The starting design is a 69-residue helical minibinder modelled against a VOC domain-containing protein from a Chloroflexota bacterium. Its third helix lies along a largely nonpolar surface of strands and loops, and the first two helices meet the neighbouring region. All structures here, and every gain, loss or lack of change, are computed rather than measured.

Target sequence: MFESLDYLYIPSHDVAADVEAFSALGARVVFAIDAMGTRVAMVESPGAVGAARLVLAGHLDGDRPIFVFRVDDLDAAARDLEGRGWRAGHGLEIPQGPVRTFETPGGKRVAIYELRRPGVIEGFEGRRDF

Starting binder: MKTKEELKEQLREDLVEVMESGLEMSDEEFENKTADLLQEAKDQGLTEEEIKEQVFLAWFKAMIIIFGQ

Folding the sequences together gives this model.
Amino acid sequence: MFESLDYLYIPSHDVAADVEAFSALGARVVFAIDAMGTRVAMVESPGAVGAARLVLAGHLDGDRPIFVFRVDDLDAAARDLEGRGWRAGHGLEIPQGPVRTFETPGGKRVAIYELRRPGVIEGFEGRRDF
Amino acid sequence: MKTKEELKEQLREDLVEVMESGLEMSDEEFENKTADLLQEAKDQGLTEEEIKEQVFLAWFKAMIIIFGQ
Repeated sequence: MFESLDYLYIPSHDVAADVEAFSALGARVVFAIDAMGTRVAMVESPGAVGAARLVLAGHLDGDRPIFVFRVDDLDAAARDLEGRGWRAGHGLEIPQGPVRTFETPGGKRVAIYELRRPGVIEGFEGRRDF
Repeated sequence: MKTKEELKEQLREDLVEVMESGLEMSDEEFENKTADLLQEAKDQGLTEEEIKEQVFLAWFKAMIIIFGQ
């Protein structure tokens, strides 16, 4: 069902400071966006093949990260999770493919997505607003 | 009569709307609707760079919407 854990979408009260902290440890900044009244940055650890990327988000409240899993069949995965008692949230189509959010029975935030259009998101890499 | 800035905003808003409805579409339907919006923007005088920026901002808005709950 889950093919990979691709992203950890993490609340940050100071995205620039967190980017600086991870960069000092050798993380690469994939993008840093300052738009629409908030900041979001993606960082990745060097040499960590297949490791999840960290998405530091100024628009999220609290300290609860979102675990973003890739699936090969979004509708089937969503039906399976609902049958297991996970609480369905919202859904959207983004350029990479469809996304749905869930909360586990224990209250963890999860998103699943299907990678229908590989290579599209790579066009957004390199943006450095800060 | 629309300014360039109004055309950019229109494209961005229309793309977000397509994304918000996209789970109700086939892949082909989603791709055709987005391609039509990009072509219309070109026909109305937006450059390729201006269009790319609006696609990026629409994507960013969609990410804020889906994960900002």

The binder's third helix presents Phe56, Trp59, Phe60 and Phe67 to the target. In the first helix, the backbone of Met19 hydrogen-bonds to that of target Glu93, and in the second, Asp27 and Glu31 form salt bridges with target arginines. Each candidate is built on and compared with the reference, the best design so far, which is initially the starting design. Mutations always refer to the binder.

F67M replaces a ring that rests against target Tyr9, Ile66, Val68 and Ala111. The model predicts essentially unaltered binding, and the reference stays. Methionine keeps these contacts except Val68, along with the backbone hydrogen bond to target Arg109, so a flexible nonpolar chain can apparently stand in for the ring.

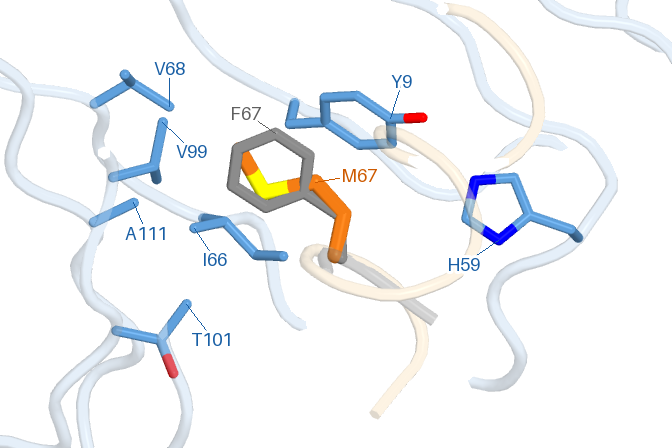
F67M, with the old side chain in gray, the new one in orange and target residues, including Tyr9, Ile66, Val68 and Ala111, in blue. Here and below, any dashes link polar atoms that lie close in one sampled model; the discussion ignores those that don't recur across predictions.

F67K puts lysine in the same nonpolar pocket. The binder's predicted hold on the target is much weaker. The model cannot place this candidate reliably, so its contacts are unknown, but burying a charge among hydrophobic residues is a likely cost.

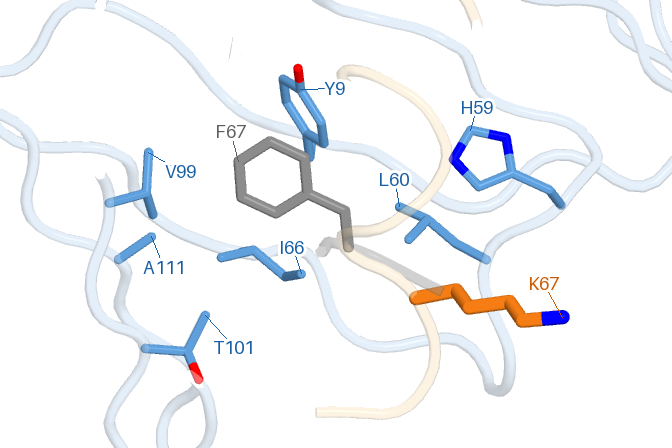
F67K, shown with target Tyr9, Ile66, Val99 and Ala111.

F56I+I66G changes two positions in the third helix. Phe56 contacts target Ile33, Phe124 and Arg127, while the binder's Ile66 lies against target His90, Gly91, Leu92 and Thr101. There is reason to expect weaker binding from this pair. Ile56 reaches only Phe124, and Gly66 makes just a backbone hydrogen bond to His90. Lost packing or glycine's poor helix propensity could each be responsible.

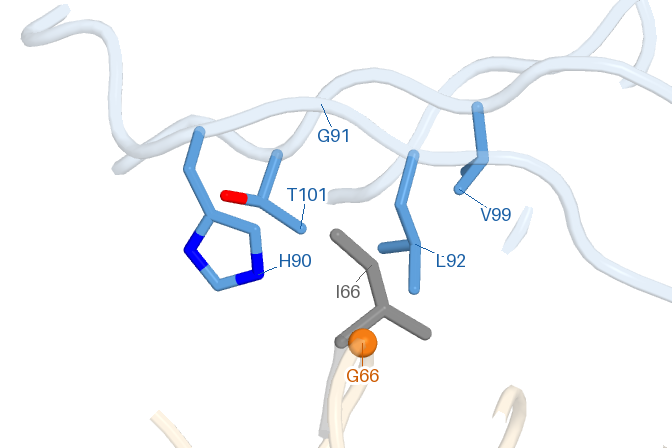
I66G beside target His90, Gly91, Leu92 and Thr101.

E53R+L57V alters Glu53, which forms a salt bridge with target Arg127, and Leu57, which touches target Met36. Modelled in complex, the variant is seemingly a weaker binder. Arg53 pairs with target Asp129 instead, and Val57 contacts Ala35 as well as Met36. These contacts do not explain the decline, although the binder's Trp59 also moves off target Phe31 and Ile33.

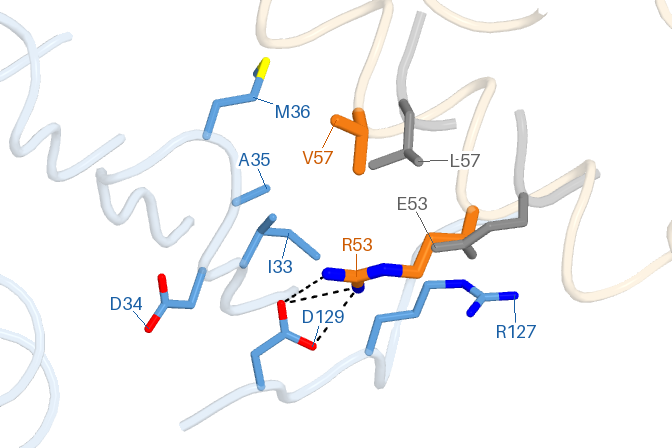
E53R+L57V near target Ala35, Met36, Arg127 and Asp129.

L57W+I66L enlarges the side chain next to target Met36 and reshapes the one lying on target His90 to Leu92 and Thr101. Binding is predicted to be impaired. Trp57 adds target Ile33, Ala35 and Arg127, and Leu66 adds Val99, but the binder's Trp59 loses Ile33 and its Phe67 loses Val68. The new packing may come at the expense of the existing fit.

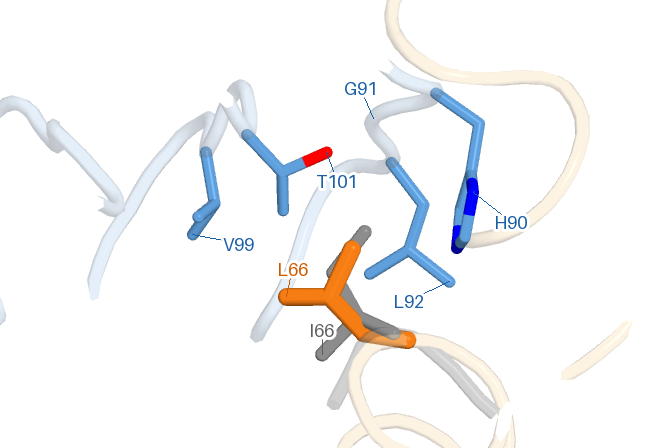
I66L, shown with target His90, Leu92, Val99 and Thr101.

F67W places a larger ring system where phenylalanine meets target Tyr9, Ile66, Val68 and Ala111. In this variant the computed hold on the target is weaker. Tryptophan reaches target Thr101 but gives up Val68 and the backbone hydrogen bond to Arg109, suggesting that it is too bulky to sit as phenylalanine does.

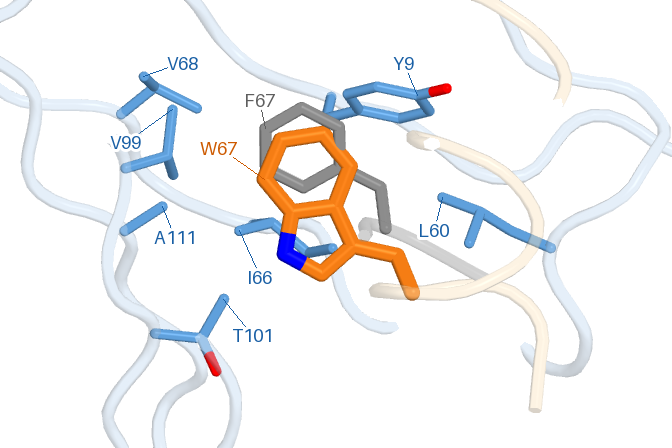
F67W among target Tyr9, Ile66, Val68, Thr101 and Ala111.

W59F changes the residue that spans target Phe31, Ile33, Pro95, Ile121 and Phe124. It is expected to make binding weaker. Phenylalanine keeps Pro95 and Ile121 and picks up Ile94 and Gln96, but leaves Phe31, Ile33 and Phe124. A single ring is probably too small to cover both sides of this site.

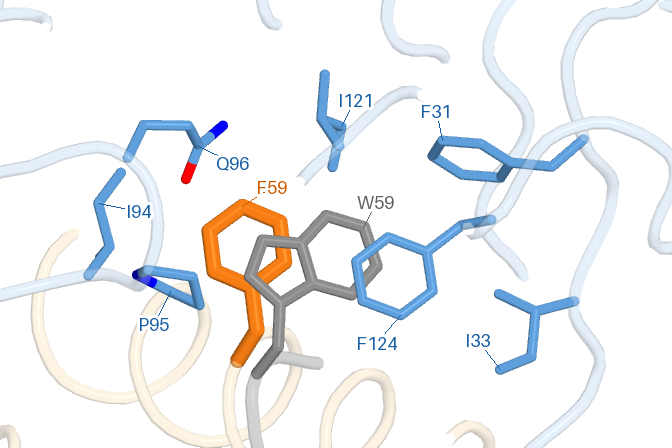
W59F with target Phe31, Ile33, Ile94, Pro95, Ile121 and Phe124.

F67Q brings a neutral amide to the pocket lined by target Tyr9, Ile66, Val68 and Ala111. The modelled variant appears to be a much weaker binder. Glutamine retains the backbone bond to Arg109 but leaves the pocket residues for target Leu60. Together with the lysine result, this suggests that the pocket disfavors polar groups, charged or not.

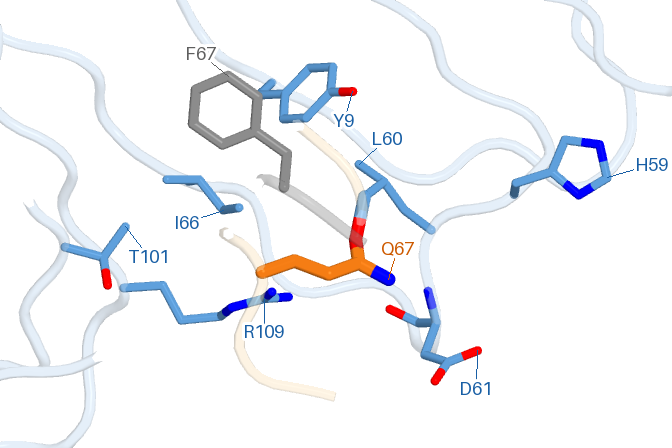
F67Q near target Tyr9, Leu60, Ile66 and Arg109.

Q69R changes the binder's last residue, which rests on and hydrogen-bonds to target His90. The model indicates little change in binding, and the mutation is not kept. Arginine finds no consistent partner on the target, so the glutamine's interaction probably contributes little.

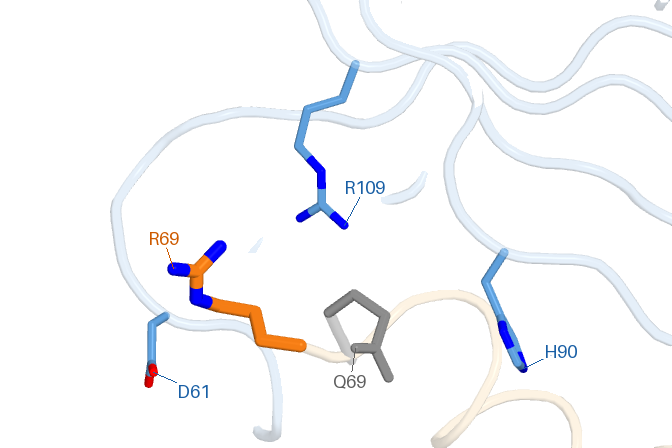
Q69R beside target Asp61, His90 and Arg109.

E20D+K61R preserves the charge at both positions. Glu20 only grazes target Leu92, and Lys61 lies against target Met36. The binder's hold on the target is predicted to be weaker. Both new residues touch what the old ones did, so the contacts offer no explanation.

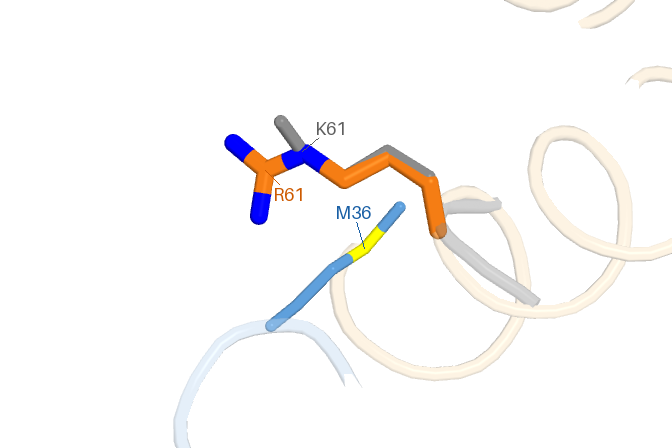
K61R next to target Met36.

F67L substitutes a branched aliphatic side chain for the ring contacting target Tyr9, Ile66, Val68 and Ala111. The calculations give reason to expect weaker binding. Leucine keeps Tyr9, Ile66 and the backbone bond to Arg109 but misses Val68 and Ala111. Since the longer methionine reaches Ala111 and is tolerated, reach seems to matter alongside hydrophobicity.

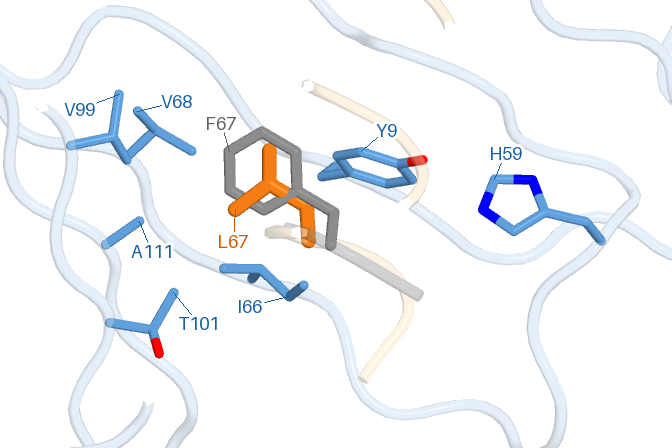
F67L with target Tyr9, Ile66, Val68 and Ala111.

A62P+I65V alters two third-helix residues that both touch target Leu92. In the modelled complex, this variant is seemingly a far weaker binder. Pro62 still meets Leu92, but Val65 has no lasting target contact, and the binder's Met19 loses its backbone bond to target Glu93. Proline may well distort the helix, though its effect cannot be separated from that of the valine.

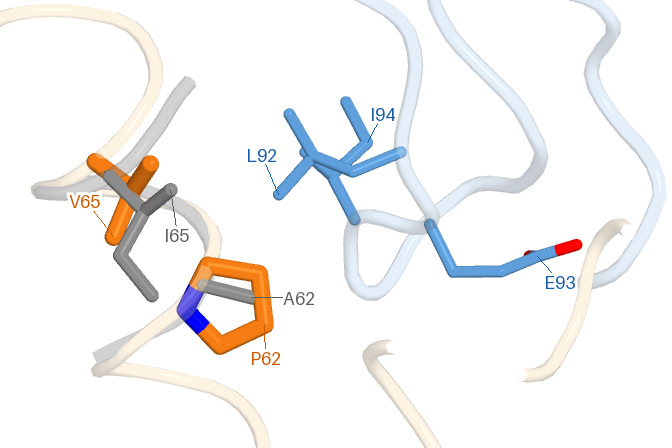
A62P+I65V alongside target Leu92, Glu93 and Ile94.

W59V puts a small branched residue in place of the indole that bridges target Phe31, Ile33, Pro95, Ile121 and Phe124. The prediction is for impaired binding. Valine reaches only Pro95 and Phe124, and the binder's Ile64 and Ile65 lose target Met36 and Leu92, respectively. As with W59F, a smaller side chain appears to leave the site underfilled.

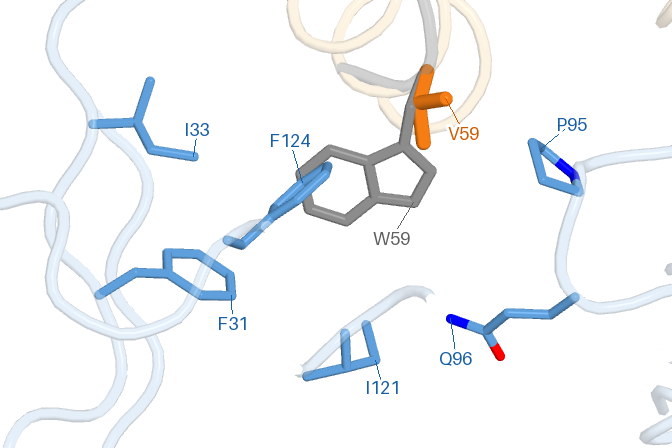
W59V with target Phe31, Ile33, Pro95, Ile121 and Phe124.

M19F changes a first-helix residue that lies against target Glu93 and Pro95 and bonds to the Glu93 backbone. The binder's computed hold on the target is stronger, and this candidate becomes the reference. Phe19 keeps the backbone bond but loses the packing contacts. Meanwhile, the binder's Leu23 and Trp59 gain target Glu93, Trp59 also gains Ile94, and Asp27 moves away from the like charge of Glu93 while giving up its salt bridge to Arg117. The benefit is probably indirect, arising from how the helices settle on the target.

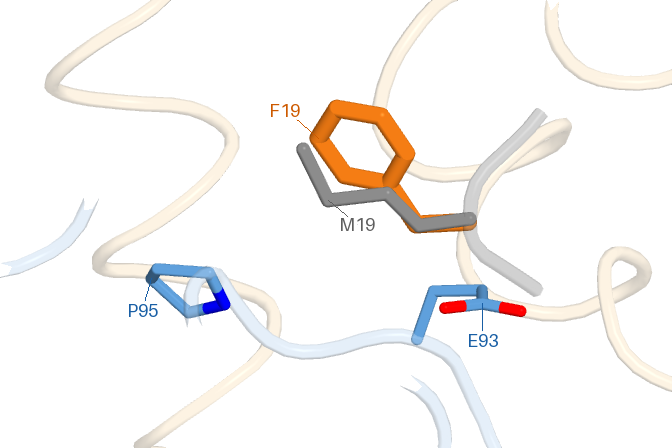
M19F beside target Glu93 and Pro95.

F30A+W59Y is made on this new reference, where Phe30 touches target Glu93 and Trp59 contacts target Glu93, Ile94, Pro95, Arg117, Val120 and Phe124. The pair is expected to weaken binding greatly. Ala30 makes no stable target contact, and Tyr59 keeps only Glu93 to Pro95. The loss fits the earlier results at position 59, but removing the Phe30 ring may also contribute.

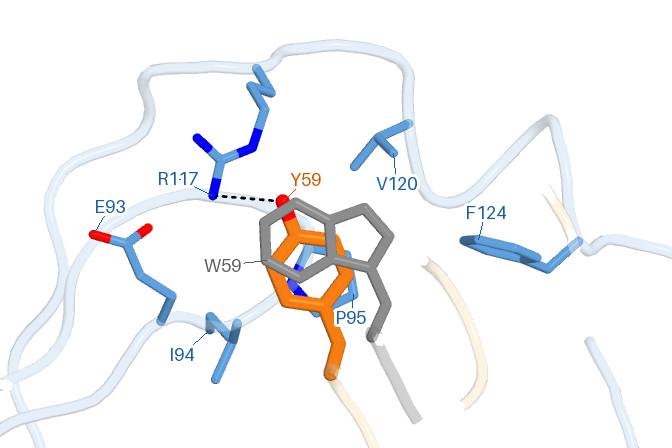
W59Y with target Glu93, Ile94, Pro95, Arg117, Val120 and Phe124.

F19A+D27R changes Phe19, whose backbone bonds to target Glu93, and Asp27, which pairs with target Arg116. As modelled, the variant looks to be a much weaker binder. Ala19 retains the backbone bond, while Arg27 sets a positive charge against Arg116. Repulsion there and the loss of bulk at position 19 are both plausible causes.

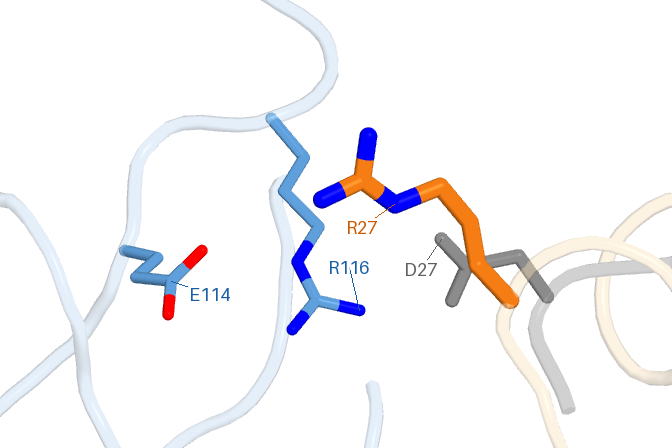
D27R near target Glu114 and Arg116.

E20R+F60L alters Glu20, which just brushes target Gly91 and Leu92, and Phe60, which covers target Ile33, Ala35, Met36, Thr38, Val40 and Phe124. The model points to impaired binding. Arg20 remains marginal to the interface, and Leu60 keeps only Ile33, Met36 and Val40. The reduced coverage is the more visible explanation, but the charge reversal cannot be excluded.

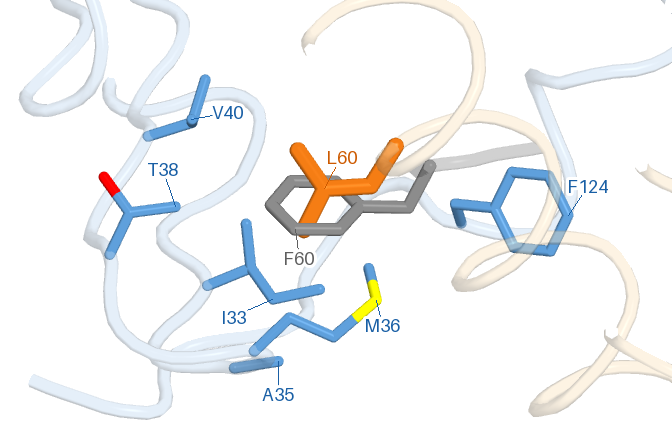
F60L with target Ile33, Ala35, Met36, Thr38, Val40 and Phe124.

E53N+I66A changes Glu53, the salt-bridge partner of target Arg127, and the binder's Ile66, which now contacts target His90, Gly91, Leu92, Val99 and Thr101. The predicted hold on the target is stronger, and the candidate becomes the reference. Asn53 has no persistent target contact and Ala66 touches only Leu92, so added contacts do not account for the gain. Alanine may ease crowding while supporting the helix better than glycine, but neither mutation is tested alone.

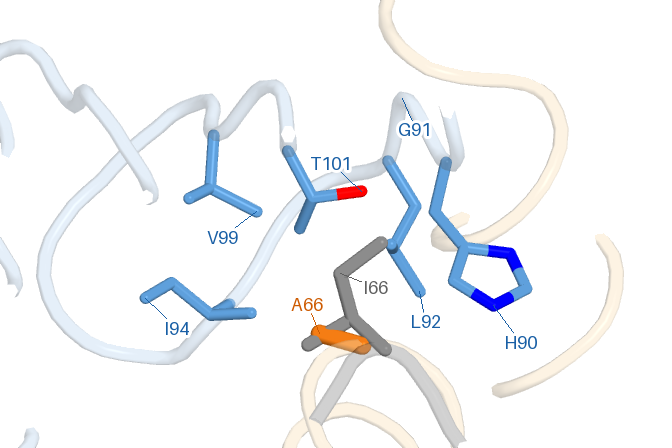
I66A beside target His90, Gly91, Leu92, Val99 and Thr101.

The best design overall carries M19F+E53N+I66A. It is predicted to bind far better than the starting design, and its interface is modelled with confidence.

Final binder: MKTKEELKEQLREDLVEVFESGLEMSDEEFENKTADLLQEAKDQGLTEEEIKNQVFLAWFKAMIIAFGQ

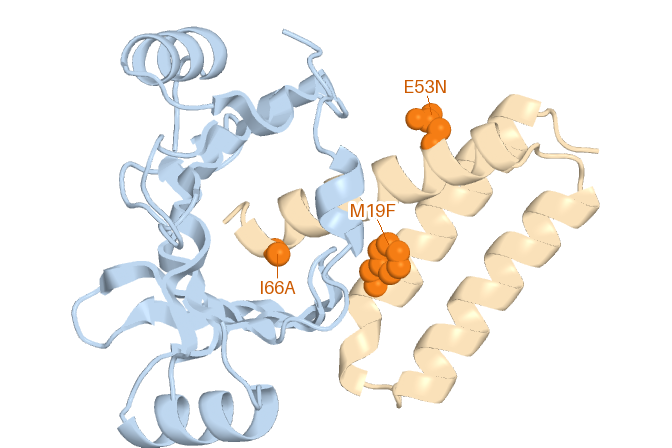
The whole final complex, with the target in pale blue, the binder in pale orange and the side chains that differ from the start as orange spheres.

For this target, the predictions favor a continuous nonpolar face on the binder's third helix. Position 59 does best with tryptophan, which reaches from target Pro95 to Phe124. Position 67 suits phenylalanine or methionine in the pocket at target Tyr9, Ile66 and Ala111, where leucine seems too short, tryptophan too large and polar residues especially costly. Paired mutations give less direct support for keeping phenylalanines at positions 30, 56 and 60.

Along the target strand from Gly91 to Glu93, the favored arrangement has phenylalanine at binder position 19, its backbone bonded to Glu93, with Leu23 packed nearby. An acidic residue at position 27 complements target Arg116. Alanine at 66 and asparagine at 53 are favored as a pair, while the hydrogen bond from Gln69 appears dispensable. The models argue against polar groups in the position 67 pocket and smaller residues at 59, and more tentatively against proline or glycine within the third helix and a positive charge facing target Arg116.